# Substitutions in a minibinder against a DUF6036 protein

The target is a bacterial DUF6036 domain-containing protein. Its binding site combines a largely hydrophobic helical surface, neighboring loops and an exposed strand edge.

Target sequence: MDFKRIFSELNKRDIKYLVAGGIAVNLYGFVRATSDLDIMLRMSDENVGKLMQLFQELGFKPRVPVNIHDFADKSKRGKWIKEKGMIVFSVYNPKNEMEGIDIMIEEFIDFNKAYEKRVTLMNQGVKVPVVSIEDLIRLKVHAGRVRDLSDVEALKEIINASKKGK

Starting binder, 88 residues: MSLKKQLKNLQQAFQMFQDLFKFVLQIMEGNGIEDPDAESTIEPSPNGDGEVMRYAPKEIKAQVKKYKRQAKEFRKRIKKLKKKVAAQ

Predicted structure:
Amino acid sequence: MDFKRIFSELNKRDIKYLVAGGIAVNLYGFVRATSDLDIMLRMSDENVGKLMQLFQELGFKPRVPVNIHDFADKSKRGKWIKEKGMIVFSVYNPKNEMEGIDIMIEEFIDFNKAYEKRVTLMNQGVKVPVVSIEDLIRLKVHAGRVRDLSDVEALKEIINASKKGK
Amino acid sequence: MSLKKQLKNLQQAFQMFQDLFKFVLQIMEGNGIEDPDAESTIEPSPNGDGEVMRYAPKEIKAQVKKYKRQAKEFRKRIKKLKKKVAAQ
């Protein structure tokens, strides 16, 4: 997966997102293999529509058999979230099925507040906005899987180390 | 799942891990602290909007070391699975 290209395209289109999941854990200094790019997204029809157009241009397909642009319709995605219990919208590269991008649907975190707290990193002029370490911990505690709880402990150690000199 | 499919999936997972680490290392080096004795920091952005992370040189070295260990494990797993496929 060409991460630098993906983030460059996201930024060029002014798409509002935050890197989360395993990539965020790696960026906070905990090496872990991951198969997907996990993001939080501002859930406006305009912002989601920009991302769905980008995915179509990059050749990504939805993992579920739907029209990718239906996710940009607030009414349709709202039904999927409430009636079908959708917690993630996933796309993949048909040429390499292990390359995936997951849009996390997190109703308990206000995106705009999370965006204000973001950690912004640079890769050779490309901005990479990352969910705060505190919000990353909240996401992982909510998920509650064994791997997520292990990540929570590592992230808490990183917070404690970074504040040690204060 | 067949042994051949398992091998293909493992090779693709290793490629993703290599691509990810190349990306992470570029970020850590691009946001590095010059002082070799400094600790990594997360501090308020100068413009008041969010935070900025800077990476200690020792943390970057530790990250590279962890990557090398995990890459070695991937190569070992791939070699073992290739032998199983060949013996099929």

The binder's first helix lies across target F3, I23 and L27, its second strand pairs with target R118 and T120, and its second helix meets the target loop around V31. All structures and binding changes here are computed predictions, not measurements. Each mutant is built from the incumbent, the best design so far, and compared with it.

## F17V

Binder F17, in the first helix, touches target V31 and A33. Applied to the incumbent, F17V is predicted to be binding-neutral. Valine keeps only target A33, suggesting that the ring's longer reach adds little. The starting design stays.

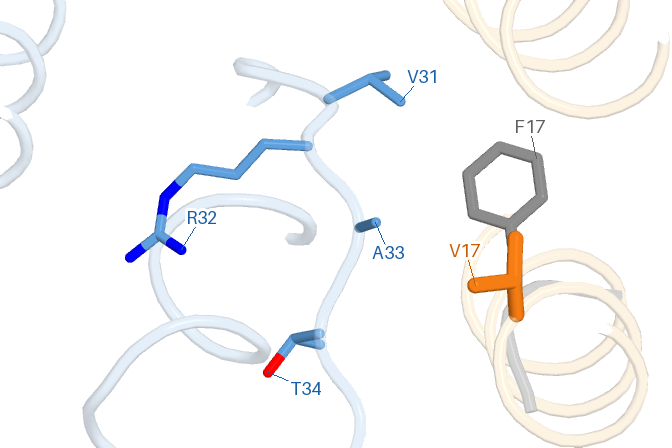
F17V beside target V31 and A33, with the old side chain gray, the new one orange and target residues blue. Throughout, dashed lines are the polar contacts of just the one model drawn; only those that persist from model to model count as bonds in the text.

## L20Y and Q63R

Binder L20 rests on target F3 and I23, while binder Q63 hydrogen-bonds to the target N26 backbone. The modelled interface after both substitutions is plausibly less stable, and neither is kept. Arginine preserves glutamine's contacts; tyrosine adds target T34 and a hydrogen bond to N26. Its bulk may crowd the site, though either substitution could be responsible.

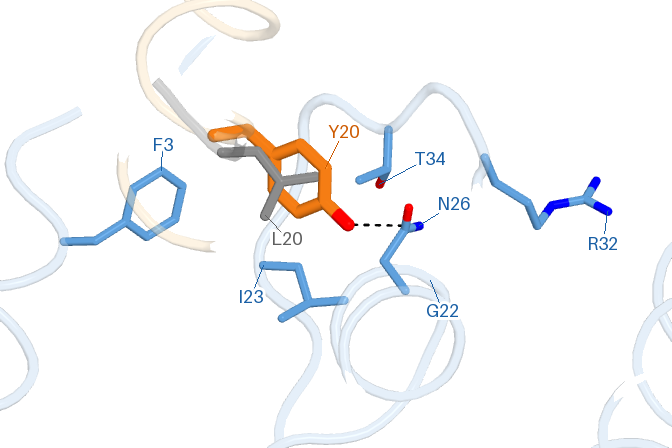
L20Y among target F3, I23, N26 and T34.

## Q12E and E51L

Binder Q12 touches target N96 and M98, and binder E51 pairs with target R118 and T120. Placed in the incumbent, these substitutions leave predicted binding where it was and are set aside. The contacts persist, and leucine adds target V119. Strand pairing uses backbone atoms, which probably explains the tolerance at position 51.

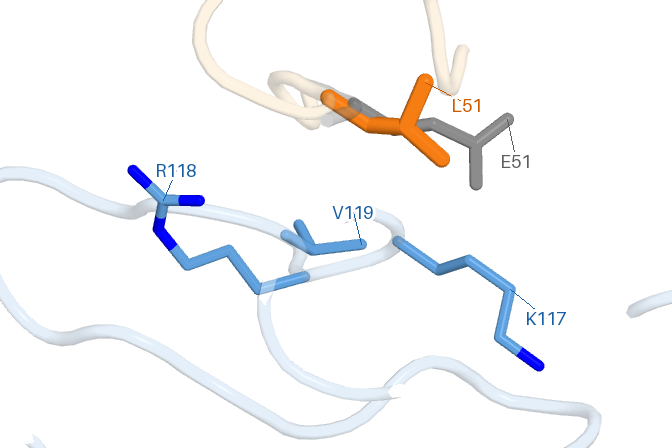
E51L beside target K117, R118 and V119.

## I42K and D49Y

Binder I42, in the first strand, meets target Y28; binder D49, in a loop, forms a salt bridge with target R118. Adding both substitutions is expected to weaken binding, so the incumbent stands. Lysine only grazes target V119 and I133, and tyrosine meets target E116. The cost may lie in the lost hydrophobic contact, the lost salt bridge or both.

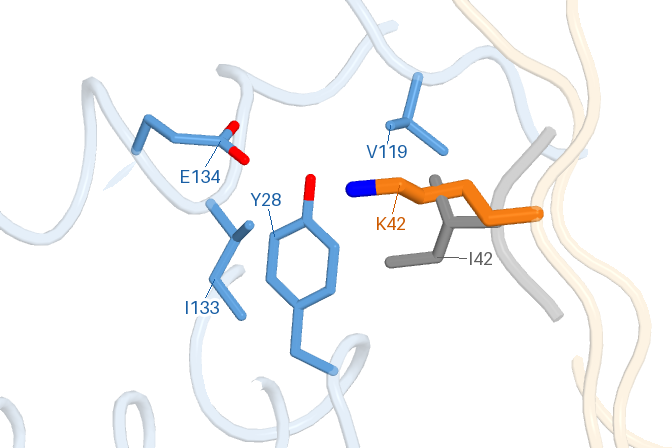
I42K near target Y28, V119 and I133.

## Q12F and L20K

Binder Q12 lies against target N96 and M98, and binder L20 against target F3 and I23. Together, the substitutions disfavor predicted binding and are dropped. Phenylalanine retains only target M98. Lysine hydrogen-bonds to target T34 and the D36 backbone, which may not repay placing a charge among hydrophobic side chains.

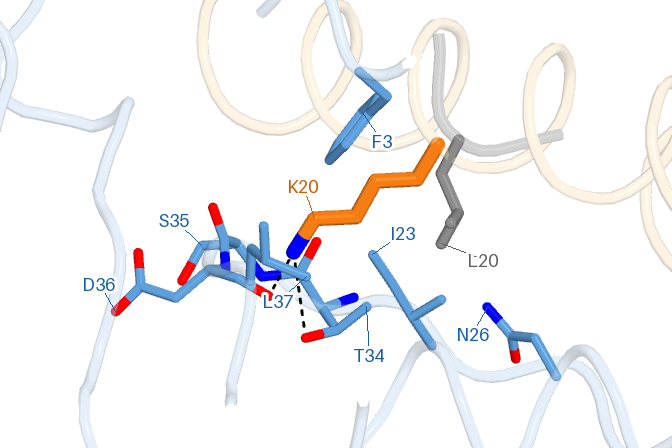
L20K among target F3, I23, T34 and D36.

## N31T

Binder N31, at the end of the first helix, hydrogen-bonds to the target M122 backbone. The computed interface after N31T is plausibly more stable, and this mutant becomes the incumbent. Threonine has no lasting target contact. Elsewhere, contacts shift both ways: binder F23 gains target K4, for example, while binder I27 loses target L27. These changes do not clearly explain the gain.

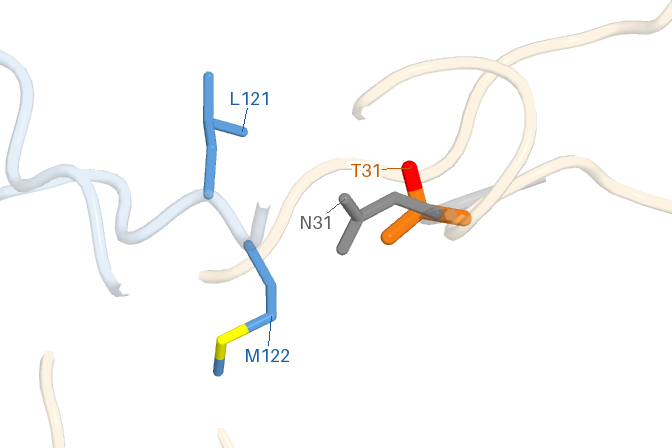
N31T beside target L121 and M122.

## E59T and Q63Y

In the binder's second helix, E59 grazes target G29, while binder Q63 touches target V31 and now hydrogen-bonds to the G29 backbone. The substitutions shift predicted binding favorably, and both carry forward. Threonine remains peripheral. Tyrosine hydrogen-bonds to target N26 and covers G29, F30 and V31. A broad ring with a polar tip plausibly suits this loop, although its effect is not isolated.

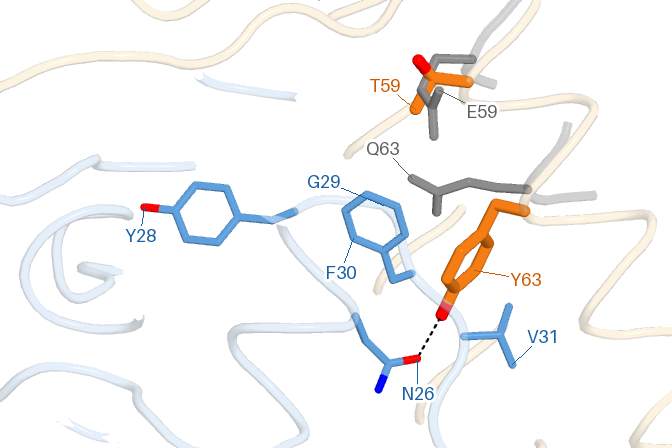
Q63Y and E59T by target N26, G29, F30 and V31.

## F17K and L20F

Binder F17 contacts target V31 and A33; binder L20 contacts target F3, I23 and N26. Adding this pair is predicted to make binding weaker, and it is discarded. Lysine scarcely reaches the target. Phenylalanine keeps leucine's partners, but binder F74 loses target A33 and binder Y63 loses target F30, suggesting a disturbed fit along the loop.

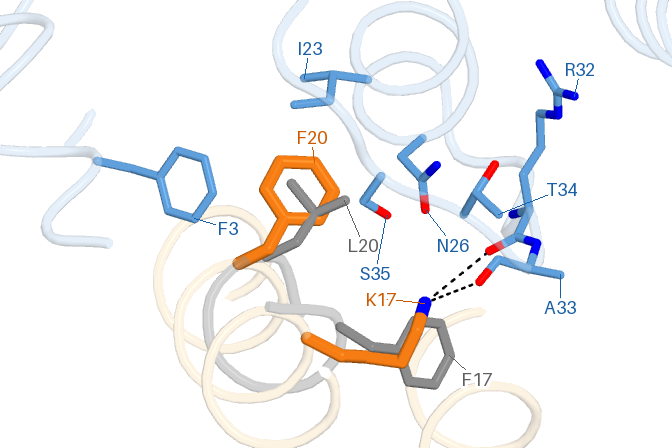
L20F and F17K near target F3, I23, R32 and A33.

## G30Y

Binder G30, late in the first helix, has no persistent target contact. Applied to the incumbent, G30Y is binding-neutral in the prediction and is not retained. The ring reaches target M122, a contact apparently worth little by itself.

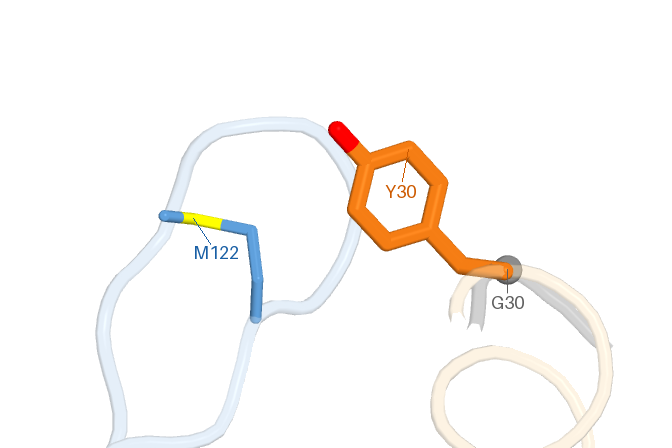
G30Y beside target M122.

## K5E

Binder K5, early in the first helix, forms a salt bridge with target E97. The modelled interface after K5E is plausibly as stable as before, so the incumbent stays. Glutamate loses the bridge, which may contribute little because water competes for exposed charges.

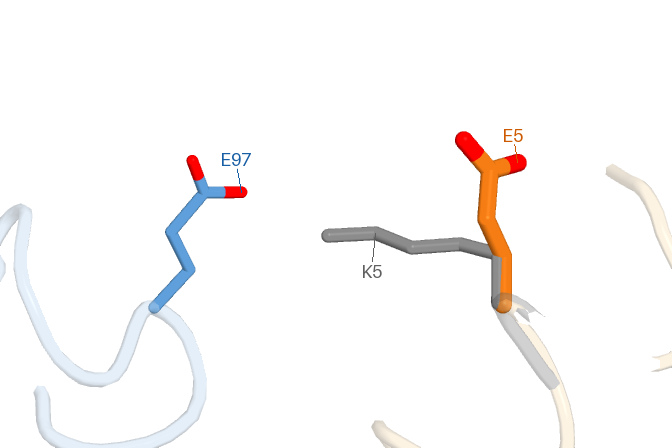
K5E near target E97.

## F17A and M53L

Binder F17 touches target V31 and A33, and binder M53, in the second strand, touches target Y28. The substitutions leave computed binding where it was and are not kept. Alanine loses contact, while leucine holds target Y28 and adds L121. As with F17V, the ring seems dispensable, though leucine could be compensating.

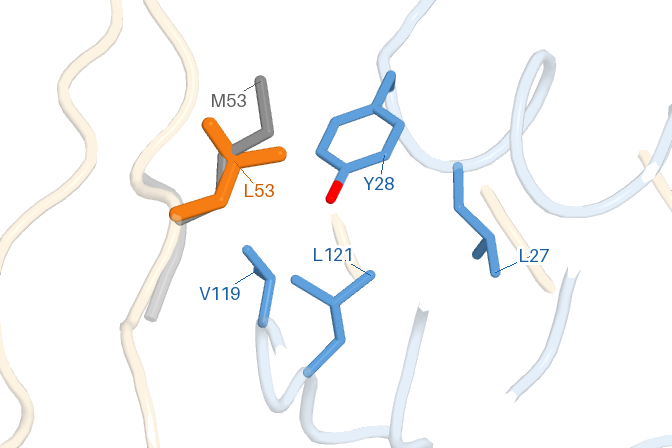
M53L beside target Y28 and L121.

## M16V and E51D

Binder M16, in the first helix, meets target F3, S35 and D36; binder E51 pairs with the target strand. Adding both substitutions is expected to make binding no different, and the incumbent remains. Valine touches target M1 and S35, while aspartate keeps the pairing and adds target V119. Gains and losses may balance.

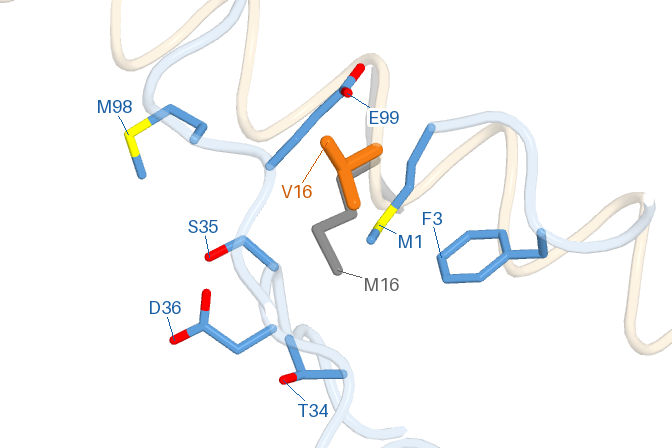
M16V among target M1, F3, S35 and D36.

## G30Y and T31H

Neither binder G30 nor T31 holds a steady contact with the target. Applied together, the substitutions favor predicted binding, giving a new incumbent. Tyrosine rests on target M122; histidine touches target L121 and hydrogen-bonds to the M122 backbone. Binder I42 also gains backbone hydrogen bonds to target S162 and K166.

Since G30Y alone is neutral, histidine probably supplies the gain, by itself or in concert with tyrosine. It combines the original asparagine's hydrogen bond with ring packing.

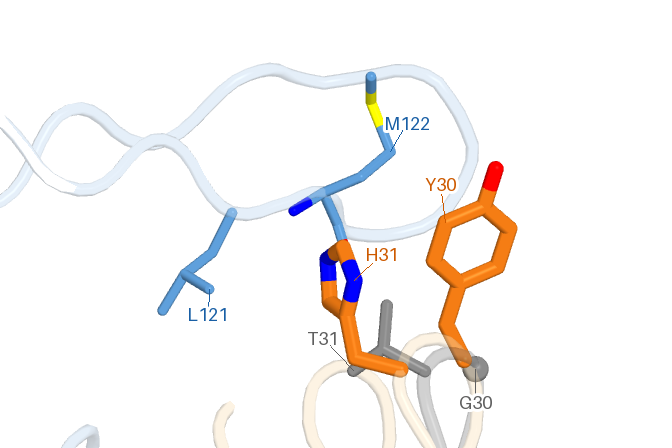
T31H and G30Y beside target L121 and M122.

## T41I

Binder T41, in the first strand, brushes target S162. The predicted interface after T41I is plausibly as stable as before, and threonine stays. Isoleucine only skims target A161 and S162, probably burying too little surface to matter.

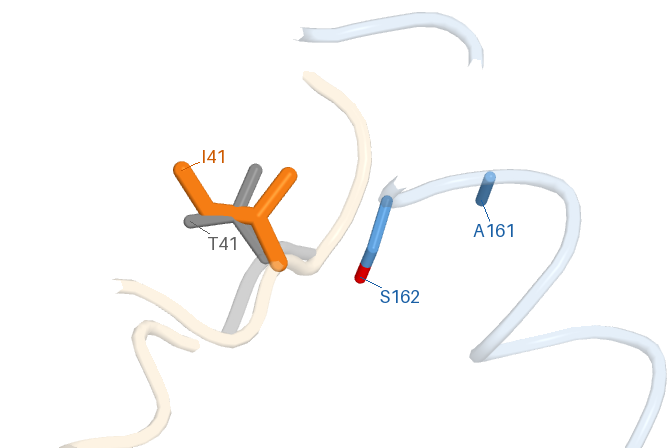
T41I near target A161 and S162.

## F23W and I42E

Binder F23, in the first helix, nestles among target F3, K4, F7, N123 and V128. Binder I42 touches target Y28 and I133. Placed in the incumbent, the substitutions shift predicted binding very unfavorably and are rejected. Tryptophan trades target K4 and N123 for I23 and L27, while glutamate loses all steady contact, including the backbone hydrogen bonds. As with I42K, charge may suit this hydrophobic patch poorly, but the larger ring could share the blame.

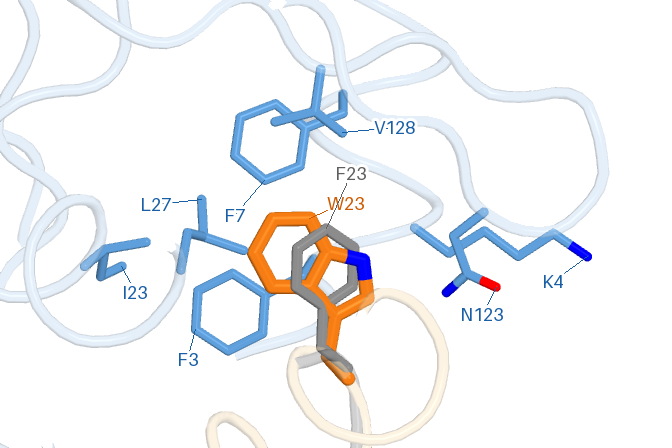
F23W among target F3, F7, N123 and V128.

## V24I and I27H

In the first helix, binder V24 touches target N26 and L27, and binder I27 touches target L27, L121 and N123. Adding the pair is expected to weaken binding, so it is dropped. The new isoleucine retains only target N26. Binder H27 hydrogen-bonds to the target M122 backbone while binder H31 loses its contacts, suggesting that the histidines compete.

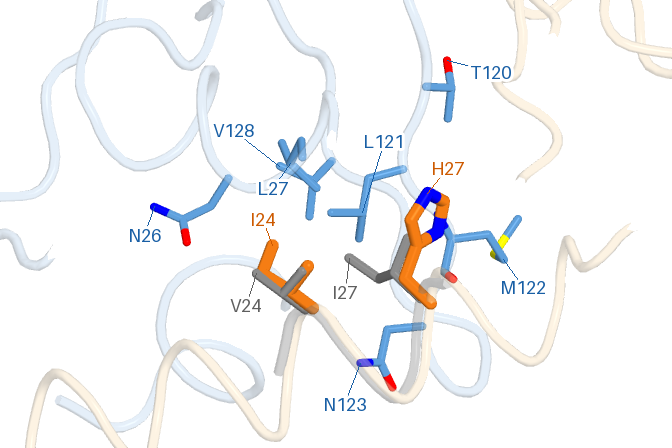
I27H and V24I by target N26, L27, L121 and M122.

## F74A

Binder F74, in the second helix, leans on target A33. Applied to the incumbent, F74A strongly disfavors predicted binding and is not kept. The mutant cannot be placed reliably on the target, so its contacts are unknown. The loss seems large for so small a contact, and the ring may also support the binder's fold.

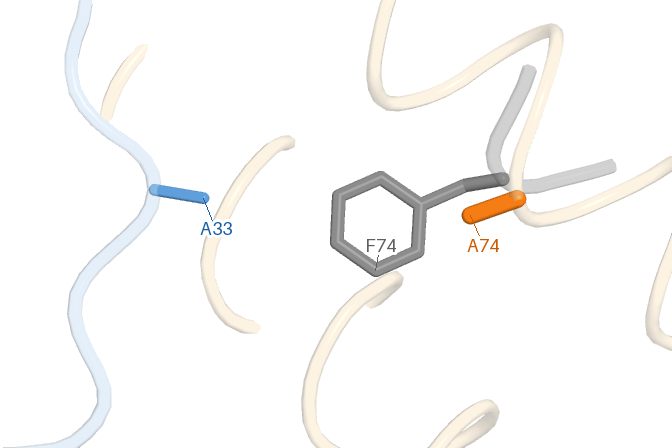
F74A, overlaid on the incumbent's pose, near target A33.

## What the target wants from a binder

The best design carries G30Y, N31H, E59T and Q63Y relative to the start. Its predicted binding is far better, and its interface is modelled with confidence.

Final sequence: MSLKKQLKNLQQAFQMFQDLFKFVLQIMEYHGIEDPDAESTIEPSPNGDGEVMRYAPKTIKAYVKKYKRQAKEFRKRIKKLKKKVAAQ

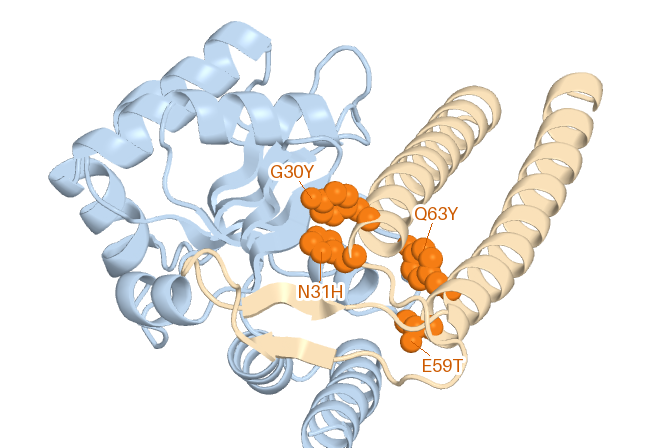
The final complex, with the target pale blue, the binder pale orange and side chains that differ from the start as orange spheres.

The predictions favor a hydrophobic face on the binder's first helix, with L20, F23, V24 and I27 covering the target's helical surface. At that helix's end, they favor H31 alongside Y30, facing target L121 and M122. Along the target loop, they favor aromatic residues: binder F74, and Y63 as tested with T59. They also favor hydrophobic binder I42 against target Y28. Backbone pairing at binder position 51 survives varied side chains, and positions 5, 16 and 41 tolerate the substitutions tried, as position 17 tolerates smaller nonpolar residues.

The clearest thing to avoid is removing the ring of binder F74. Evidence from paired substitutions also weighs against charge at binder position 42, charge or aromatic bulk at 20, tryptophan at 23 and a competing histidine at 27. Extra hydrogen bonds alone do not ensure tighter predicted binding; in the favored design, those of binder H31 and Y63 come with close packing.